Q: The target is 7,8-dihydroneopterin aldolase, with this sequence: MDIVYIRDLRIDTIIGIYDWEREVRQTVSIDLEMATDIRQAAATDDIQYALNYKAVSKRLISYVENRNALLVETLAEELAALIREEFQVPWLRLRLSKPGAVRGSRDVGLIIERGTKPAQASSE

The starting binder is this nanobody: QLQLVESGGGLVQAGGSMRLSCAASRYIDTLLMGWHRQAPGKQRELVAIIYKDRTSYADSVKGRFTISRDNTKNTVYLQMNSLKVEDTAVYYCAAIDFEEREEYWGQGTQVTVSS

Structure prediction before any mutation:
Amino acid sequence: MDIVYIRDLRIDTIIGIYDWEREVRQTVSIDLEMATDIRQAAATDDIQYALNYKAVSKRLISYVENRNALLVETLAEELAALIREEFQVPWLRLRLSKPGAVRGSRDVGLIIERGTKPAQASSE
Amino acid sequence: QLQLVESGGGLVQAGGSMRLSCAASRYIDTLLMGWHRQAPGKQRELVAIIYKDRTSYADSVKGRFTISRDNTKNTVYLQMNSLKVEDTAVYYCAAIDFEEREEYWGQGTQVTVSS
């Protein structure tokens, strides 16, 4: 199983349950791992067979910037569903976090896995 | 548990200046901190927010009030200039802690602006 990944994609959004905290934008960070099979793209040297992680990144940025969710749990679930459906990703692992939210930590947040890992992508 | 104690309020003439302080019982560098106020007979309103290097202000105080912090003293400040009678209120310090998902409030300090 091959993985295409995005790490530490930083996006400013409104998030939180208290009215006044929603008057300032907060930075969230996304790590995303997406199951794929790179072999057809590699064999043809043709971009049309590669998972378009640039498009994935743009879609994540646009959605997160405008969603203004209350909970990170809600945002994470919606992002996972969106990417799996729109980009035909069979399995992903998503980390949604707030950098530096706890003193001494790099970040704090949640990790979810959604979908089914491909049984195998071996041709060997 | 976070405790917040405001100080620096009092009586001031219109056009004057005043600085409020909010002392926290622990570190504040990762918290969202803000000042709110409640005038007699009115709902409590947000005045200013500071979060890391970001600030935001209510329209009614922009250009006159400045929020700042000193993380080494665990203290947030509100510098209030060009004070108006309508700035008369109890001023509250507040914080949101992401780790606890909790909102914390001080007991407030009275600011009275006389004409």
């Amino acid at each position: 199983m091959d993985i295409v990944y995005i790490r530490d994609l930083r996006i400013d959004t409104i998030i939180g349950i208290y009215d006044w905290e929603r008057e300032v934008r907060q930075t969230v960070s996304i790590d995303l791992e997406m199951a794929t099979d790179i072999r057809q793209a590699a064999a043809t040297d043709d971009i049309q067979y590669a998972l378009n992680y640039k498009a994935v990144s743009k879609r994540l940025i646009s959605y997160v910037e405008n969603r203004n969710a209350l909970l990170v749990e809600t945002l994470a679930e919606e992002l996972a569903a969106l990417i799996r459906e729109e980009f035909q990703v069979p399995w992903l692992r998503l980390r949604l976090s707030k950098p530096g939210a706890v003193r001494g930590s790099r970040d704090v947040g949640l990790i979810i896995e959604r979908g089914t890992k491909p049984a195998q992508a071996s041709s060997e | 548990q976070l405790q917040l104690v405001e100080s620096g309020g009092g009586l001031v003439q219109a056009g004057g200046s005043m600085r409020l302080s909010c002392a926290a019982s622990r570190y504040i560098d990762t918290l969202l901190m803000g000042w709110h106020r409640q005038a007699p007979g009115k709902q409590r309103e947000l005045v200013a927010i500071i979060y890391k290097d970001r600030t935001s202000y209510a329209d009614s105080v922009k250009g006159r009030f400045t929020i700042s912090r000193d993380n080494t003293k665990n203290t947030v400040y509100l510098q209030m200039n060009s004070l108006k009678v309508e700035d008369t209120a109890v001023y509250y310090c507040a914080a949101i802690d992401f780790e606890e998902r909790e909102e914390y409030w001080g007991q407030g300090t009275q600011v009275t602006v006389s004409s």

How does it sit on the target?

A: The structures and outcomes here are all predictions, with no measured affinities behind them. Numbering runs sequentially along each chain, not by an antibody scheme.

The binder gathers around W20, a tryptophan in a target helix, using L32 from CDR1, framework residues H36 and L46, I49 from CDR2, and A94, I96 and E103 from CDR3. Binder Y27, D29 and T30 meet R103 in a target loop. Binder R54 makes polar contacts with target D12, R25 and T27, while binder R101 reaches target Y18 and E73.

Q: In CDR2, I49 rests against target W20 and V24. What does I49K do?

A: Predicted binding is reduced, so the start remains the reference, the design to beat. Lysine keeps both contacts, adding a hydrogen bond to the W20 backbone and a salt bridge with target E23, but binder K52 and R54 lose hydrogen bonds. Taking a charge out of water beside hydrophobic residues may cost more than its new partners repay.

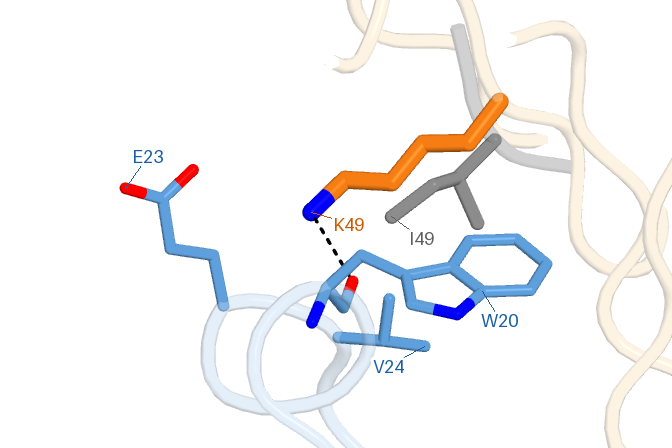
I49K beside target W20, E23 and V24, with the old side chain gray, the new one orange and the target blue. Only one of the repeated predictions is pictured each time, with dashes for its possible hydrogen bonds; only those that persist from model to model count as bonds in the text.

Q: I96 in CDR3 touches target Y18, W20 and E21. How does I96V compare?

A: Predicted binding is essentially unchanged, and the edit is not kept. Valine reaches the same residues, so a slightly smaller branched side chain seems adequate.

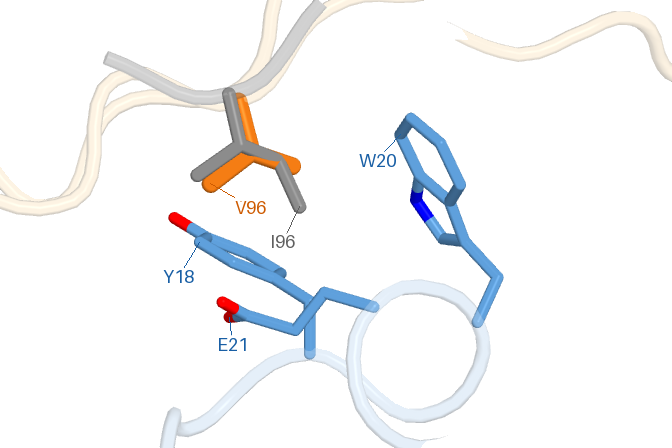
I96V with target Y18, W20 and E21.

Q: Binder R54 forms a salt bridge with target D12, touches V24, and hydrogen-bonds to T27 and the R25 backbone. What about R54Y?

A: This mutant scores below the reference. Tyrosine retains only the V24 contact, and nearby binder Y51 and K52 lose contacts too. A rigid ring probably cannot reproduce the bond to the target backbone and may unsettle CDR2.

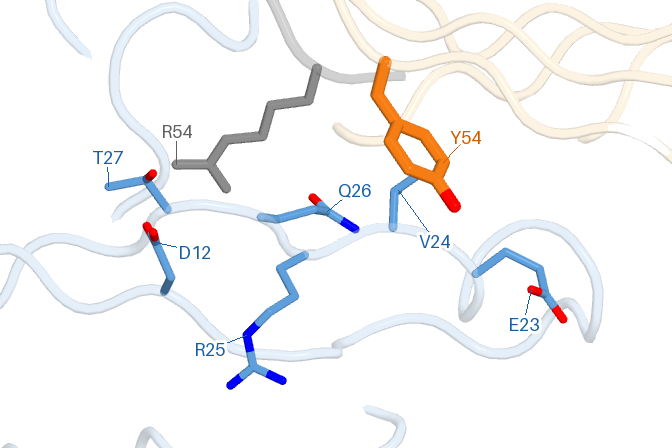
R54Y with target D12, V24, R25 and T27.

Q: Binder G34 only grazes target W20. What happens with G34E?

A: The modelled interaction gets far weaker, and no reliable pose emerges. Glycine may leave room that the tryptophan needs, which glutamate would fill with bulk and charge.

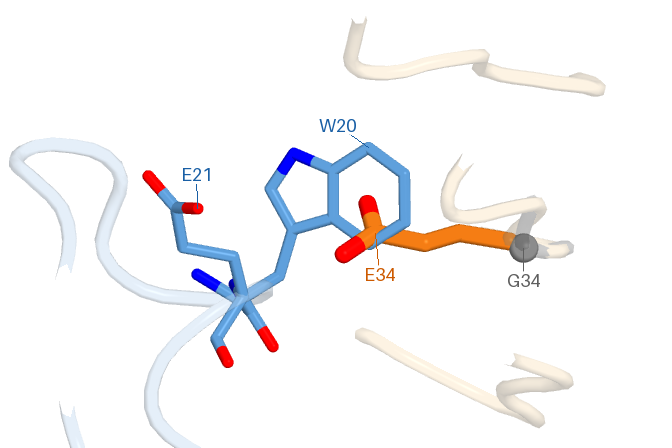
G34E overlaid on the reference pose, with target W20 and E21.

Q: Back at binder I96, against target Y18, W20 and E21, how does I96F fare?

A: The predicted effect is strongly negative, and the binder's placement becomes uncertain. Since isoleucine and valine both fit, the phenyl ring is probably too large for the space.

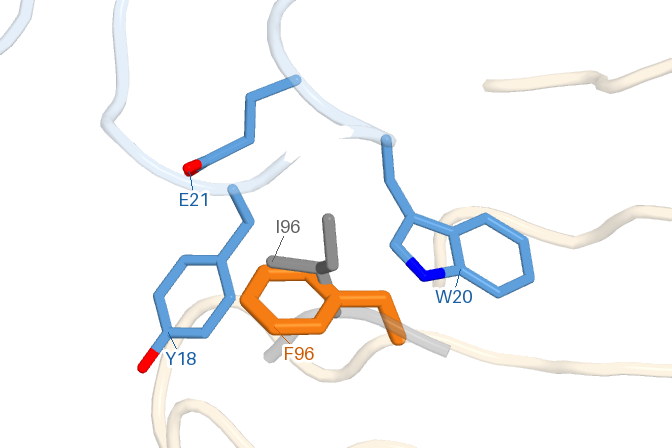
I96F with target Y18, W20 and E21.

Q: K52 in CDR2 hydrogen-bonds to the backbone of target P99. What does K52H change?

A: It scores about level with the reference, which stays. Histidine lies against neighbouring target G100 and bonds to that backbone instead, apparently an even trade.

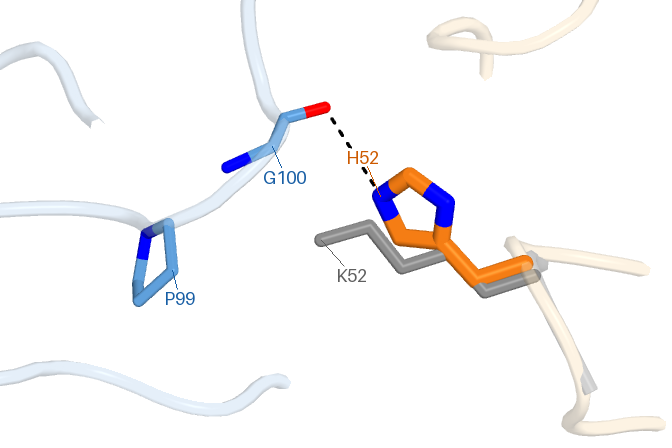
K52H with target P99 and G100.

Q: M33 in CDR1 has only marginal contact with target W20. What comes of M33A?

A: Predicted binding is improved, and this mutant becomes the reference. Alanine hardly reaches W20 either, so direct contact does not explain the gain. Elsewhere, binder L32 picks up target V24 and binder F98 picks up I15 and G16, while binder D29 loses its packing against R103. Removing the long side chain may let the loops settle differently.

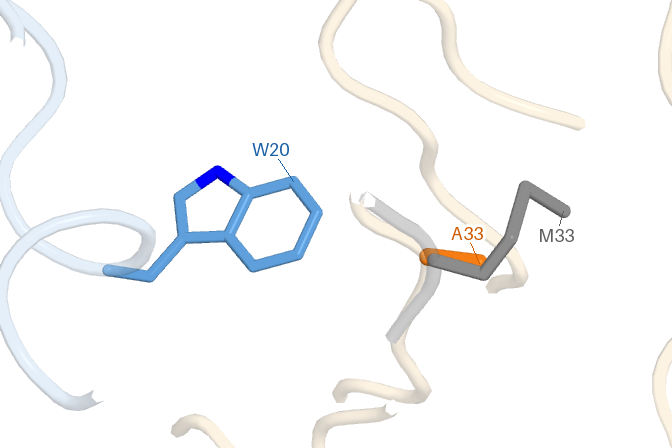
M33A near target W20.

Q: With A33 in place, what does G34S do at the binder glycine that skims target W20?

A: The modelled interface deteriorates sharply, leaving no dependable pose. Serine is small and neutral, yet it shares glutamate's fate, which suggests that this position has almost no room for a side chain.

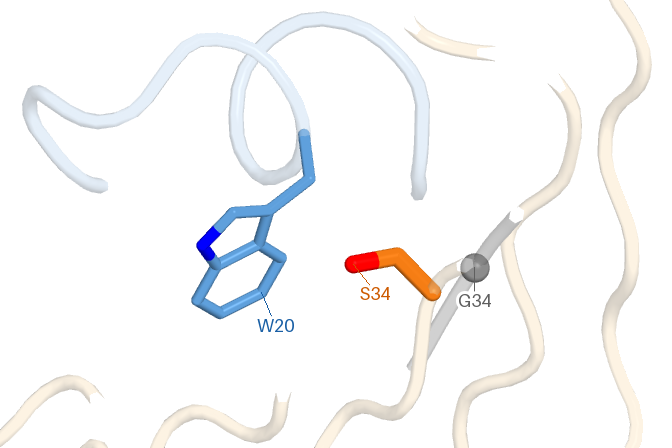
G34S near target W20.

Q: S56 in CDR2 scarcely reaches target E23. How about S56R?

A: Predicted binding is about the same, so serine stays. Arginine lies against E23, forms a salt bridge with it and hydrogen-bonds to its backbone. Those contacts may only just cover the cost of stripping water from a flexible side chain and holding it still.

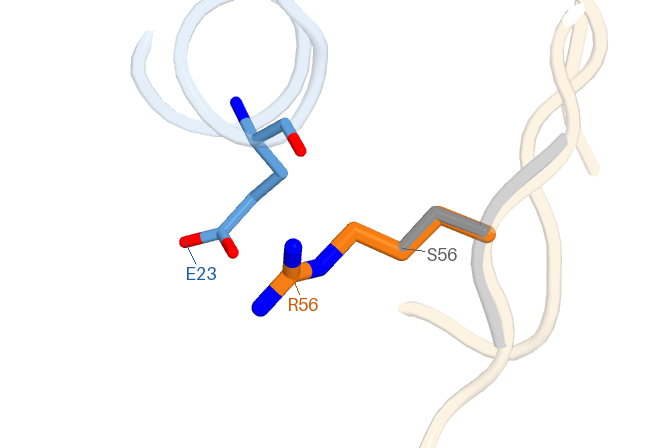
S56R with target E23.

Q: Binder I96 still sits by target Y18, W20 and E21. What does I96F do alongside A33?

A: It again scores far below the reference, with no trustworthy placement. Shrinking binder residue 33 apparently opens no space for a ring here.

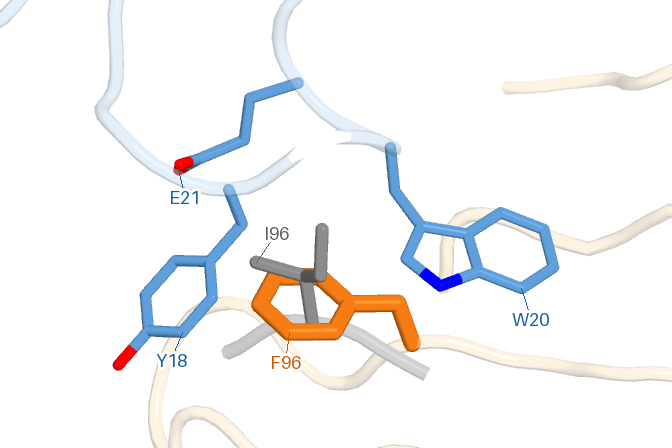
I96F shown among target Y18, W20 and E21.

Q: E103 in CDR3 lies against target Y18 and hydrogen-bonds to W20. What is the effect of E103W?

A: Predicted binding is greatly reduced. The pose is too uncertain to read contacts from, but tryptophan cannot accept a hydrogen bond as glutamate does, and its bulk may crowd the target's aromatic rings.

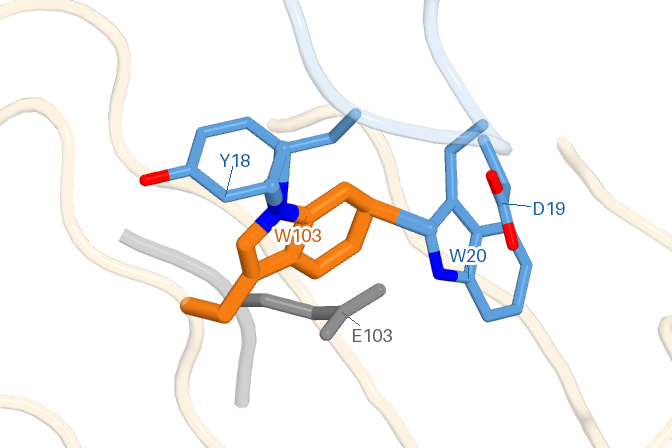
E103W with target Y18, D19 and W20.

Q: T30 in CDR1 touches target A101 and R103. How does T30D turn out?

A: The modelled interaction gets weaker. Aspartate touches target V102 and R103 and bonds to the R103 backbone, but forms no salt bridge and gives up A101. Binder L32 and F98 also lose the contacts that came with M33A, so the charge may shift the binder at the expense of packing elsewhere.

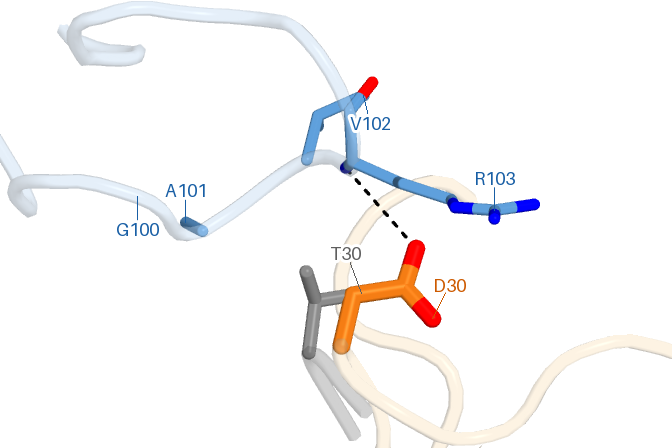
T30D with target G100, A101, V102 and R103.

Q: What does I49K do in the A33 background, replacing the isoleucine against target W20 and V24?

A: Here the predicted effect is strongly negative. Lysine again keeps that packing, bonds to the W20 backbone and pairs with target E23, while binder T30, L46 and K52 lose contacts and F98 and E99 gain some. Both backgrounds suggest that this spot prefers an uncharged, hydrophobic residue, though the contacts do not clearly explain the larger drop.

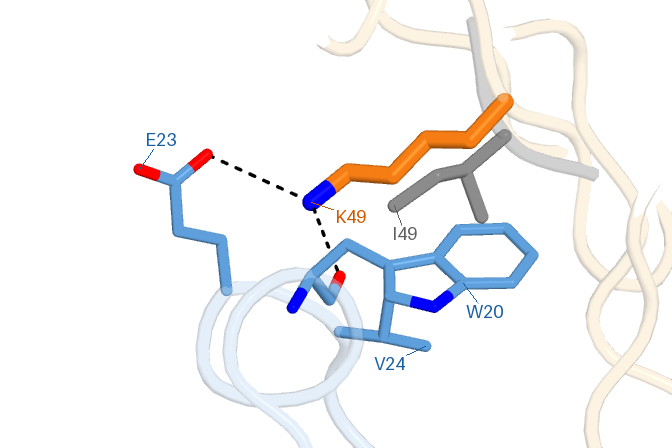
I49K with target W20, E23 and V24.

Q: A94 in CDR3 sits against target W20. What about A94I?

A: The mutant scores far below the reference and cannot be placed with confidence. As at binder position 34, a larger side chain probably takes space that W20 occupies.

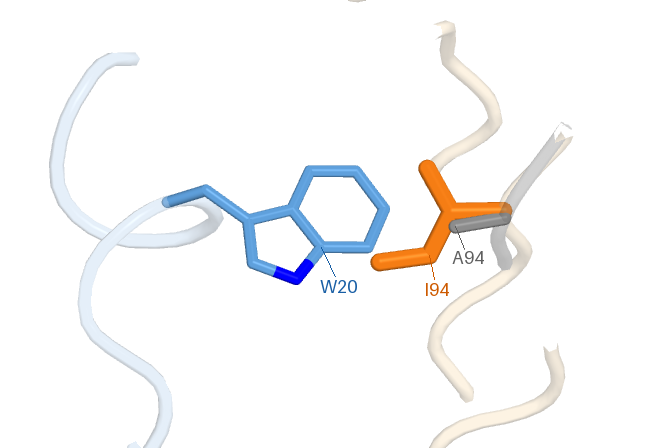
A94I overlaid on the reference pose, with target W20.

Q: Binder D29 forms a salt bridge with target R103, binder L32 touches W20, E21 and V24, and binder K52 bonds to the P99 backbone. What happens with D29W, L32N and K52W together?

A: The modelled interface deteriorates badly, and no clear pose remains. Losing the salt bridge, putting a polar amide on a hydrophobic patch and adding large rings could each contribute, but no single edit can be blamed.

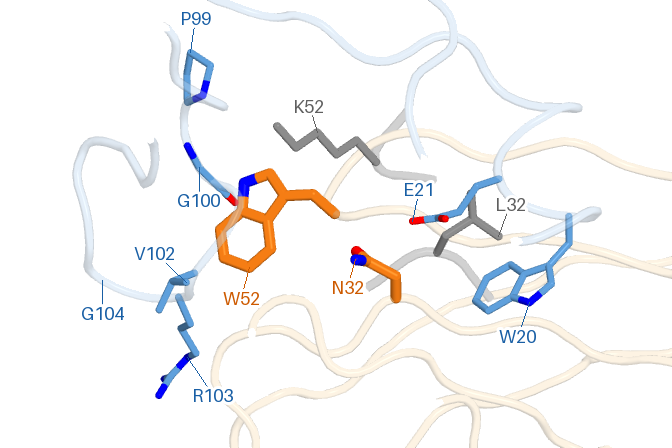
L32N and K52W with target W20, E21, P99, G100 and R103.

Q: In the reference, E99 in CDR3 lies against target A101 and V108. What does E99V do?

A: The modelled interaction gets stronger, and E99V joins M33A in the reference. Valine keeps both contacts and adds target V102. These partners are all nonpolar, so a compact hydrophobic side chain probably suits them better than a carboxylate.

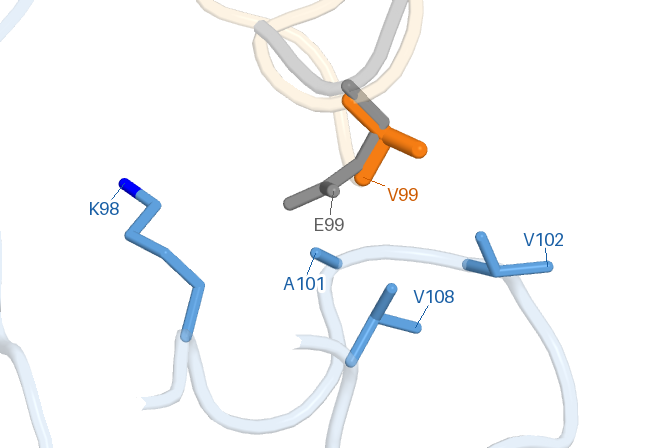
E99V with target K98, A101, V102 and V108.

Q: Binder L32 touches target W20, E21 and V24, binder R54 engages D12, V24, R25 and T27, and binder S56 now bonds to the E23 backbone. How do L32I, R54Q and S56R fare together?

A: The predicted effect is positive, and all three edits enter the reference. I32 and R56 keep their predecessors' contacts. Q54 holds on to V24 and the R25 backbone but gives up D12 and T27. Binder I49 trades target V24 for E23, which binder L46 releases.

The contacts offer no clear reason for the gain, and no edit can take the credit, with S56R alone neutral in an earlier background. Still, the D12 salt bridge looks dispensable here, and glutamine preserves the backbone bond that tyrosine loses.

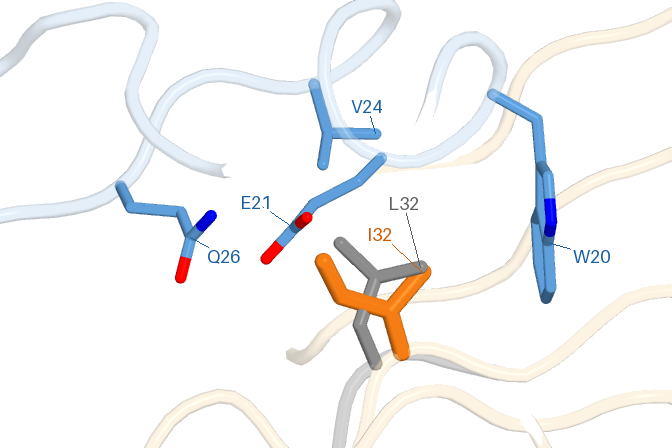
L32I with target W20, E21, V24 and Q26.

Q: Binder R101 bonds through its backbone to target Y18 and forms a salt bridge with E73. What follows from R101L?

A: Predicted binding is reduced, so arginine stays. Leucine keeps the backbone bond, and binder F98 gains contact with target G16, but the salt bridge disappears. That lost charge pair is the likely cause.

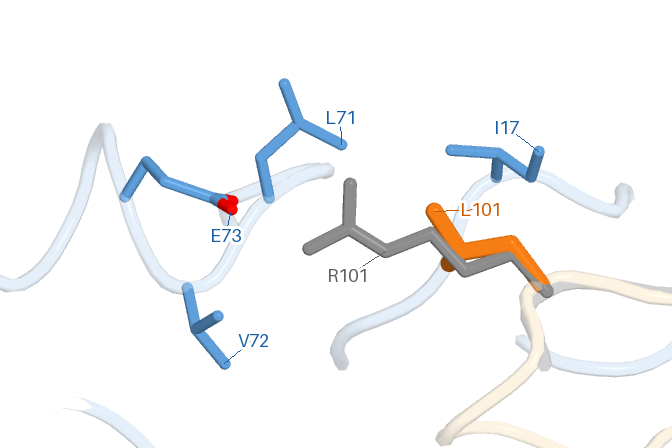
R101L with target I17, L71, V72 and E73.

Q: Binder I32 rests on target W20, E21 and V24. How does I32K compare?

A: It scores below the reference. Lysine forms a salt bridge with E21 and hydrogen-bonds to target Q26 and the I15 backbone, yet it leaves W20, and binder Y51 loses a hydrogen bond to target K98. Hydrophobic cover for the tryptophan appears to be worth more than the added polar contacts.

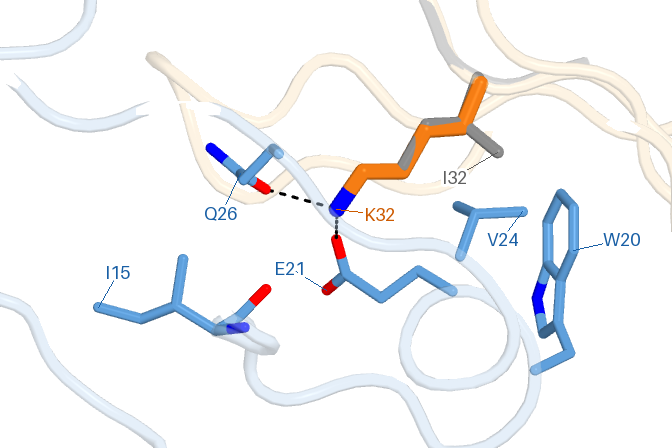
I32K with target I15, W20, E21, V24 and Q26.

Q: Which design comes out best overall?

A: The one carrying L32I, M33A, R54Q, S56R and E99V scores far above the start and has a confidently predicted interface. Its sequence is: QLQLVESGGGLVQAGGSMRLSCAASRYIDTLIAGWHRQAPGKQRELVAIIYKDQTRYADSVKGRFTISRDNTKNTVYLQMNSLKVEDTAVYYCAAIDFVEREEYWGQGTQVTVSS

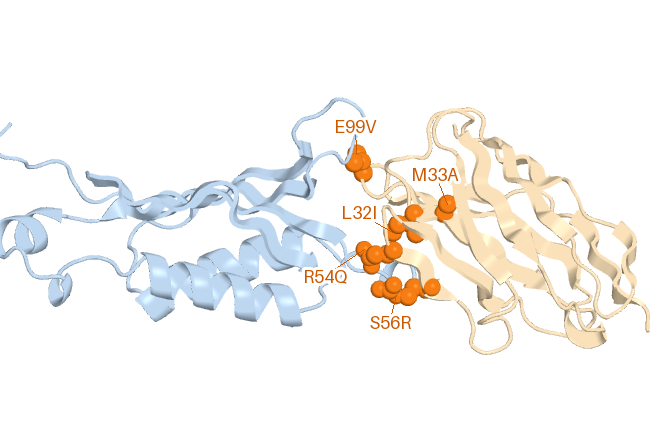
The final complex, with the target pale blue, the binder pale orange and side chains that differ from the start as orange spheres.

Q: What does this target want from a binder?

A: Above all, the predictions favor a close-fitting, mostly hydrophobic pocket for target W20. On the binder, that means aliphatic residues at 32 and 49, isoleucine or valine at 96, glycine at 34 and alanine at 94, with H36 and L46 completing the lining and E103 supplying a hydrogen bond. Beside the pocket, alanine is preferred to methionine at 33.

Further out, they favor binder valine at 99 against target A101, V102 and V108, arginine at 101 for target E73, and threonine over aspartate at 30. Binder position 54 seems to need a side chain that bonds to the target's R25 backbone, while 52 and 56 tolerate the polar alternatives tried.

They disfavor extra bulk at binder positions 34, 94, 96 and 103, and lysine at 32 or 49. In these models, new salt bridges and hydrogen bonds do not make up for disturbing the hydrophobic surroundings of target W20.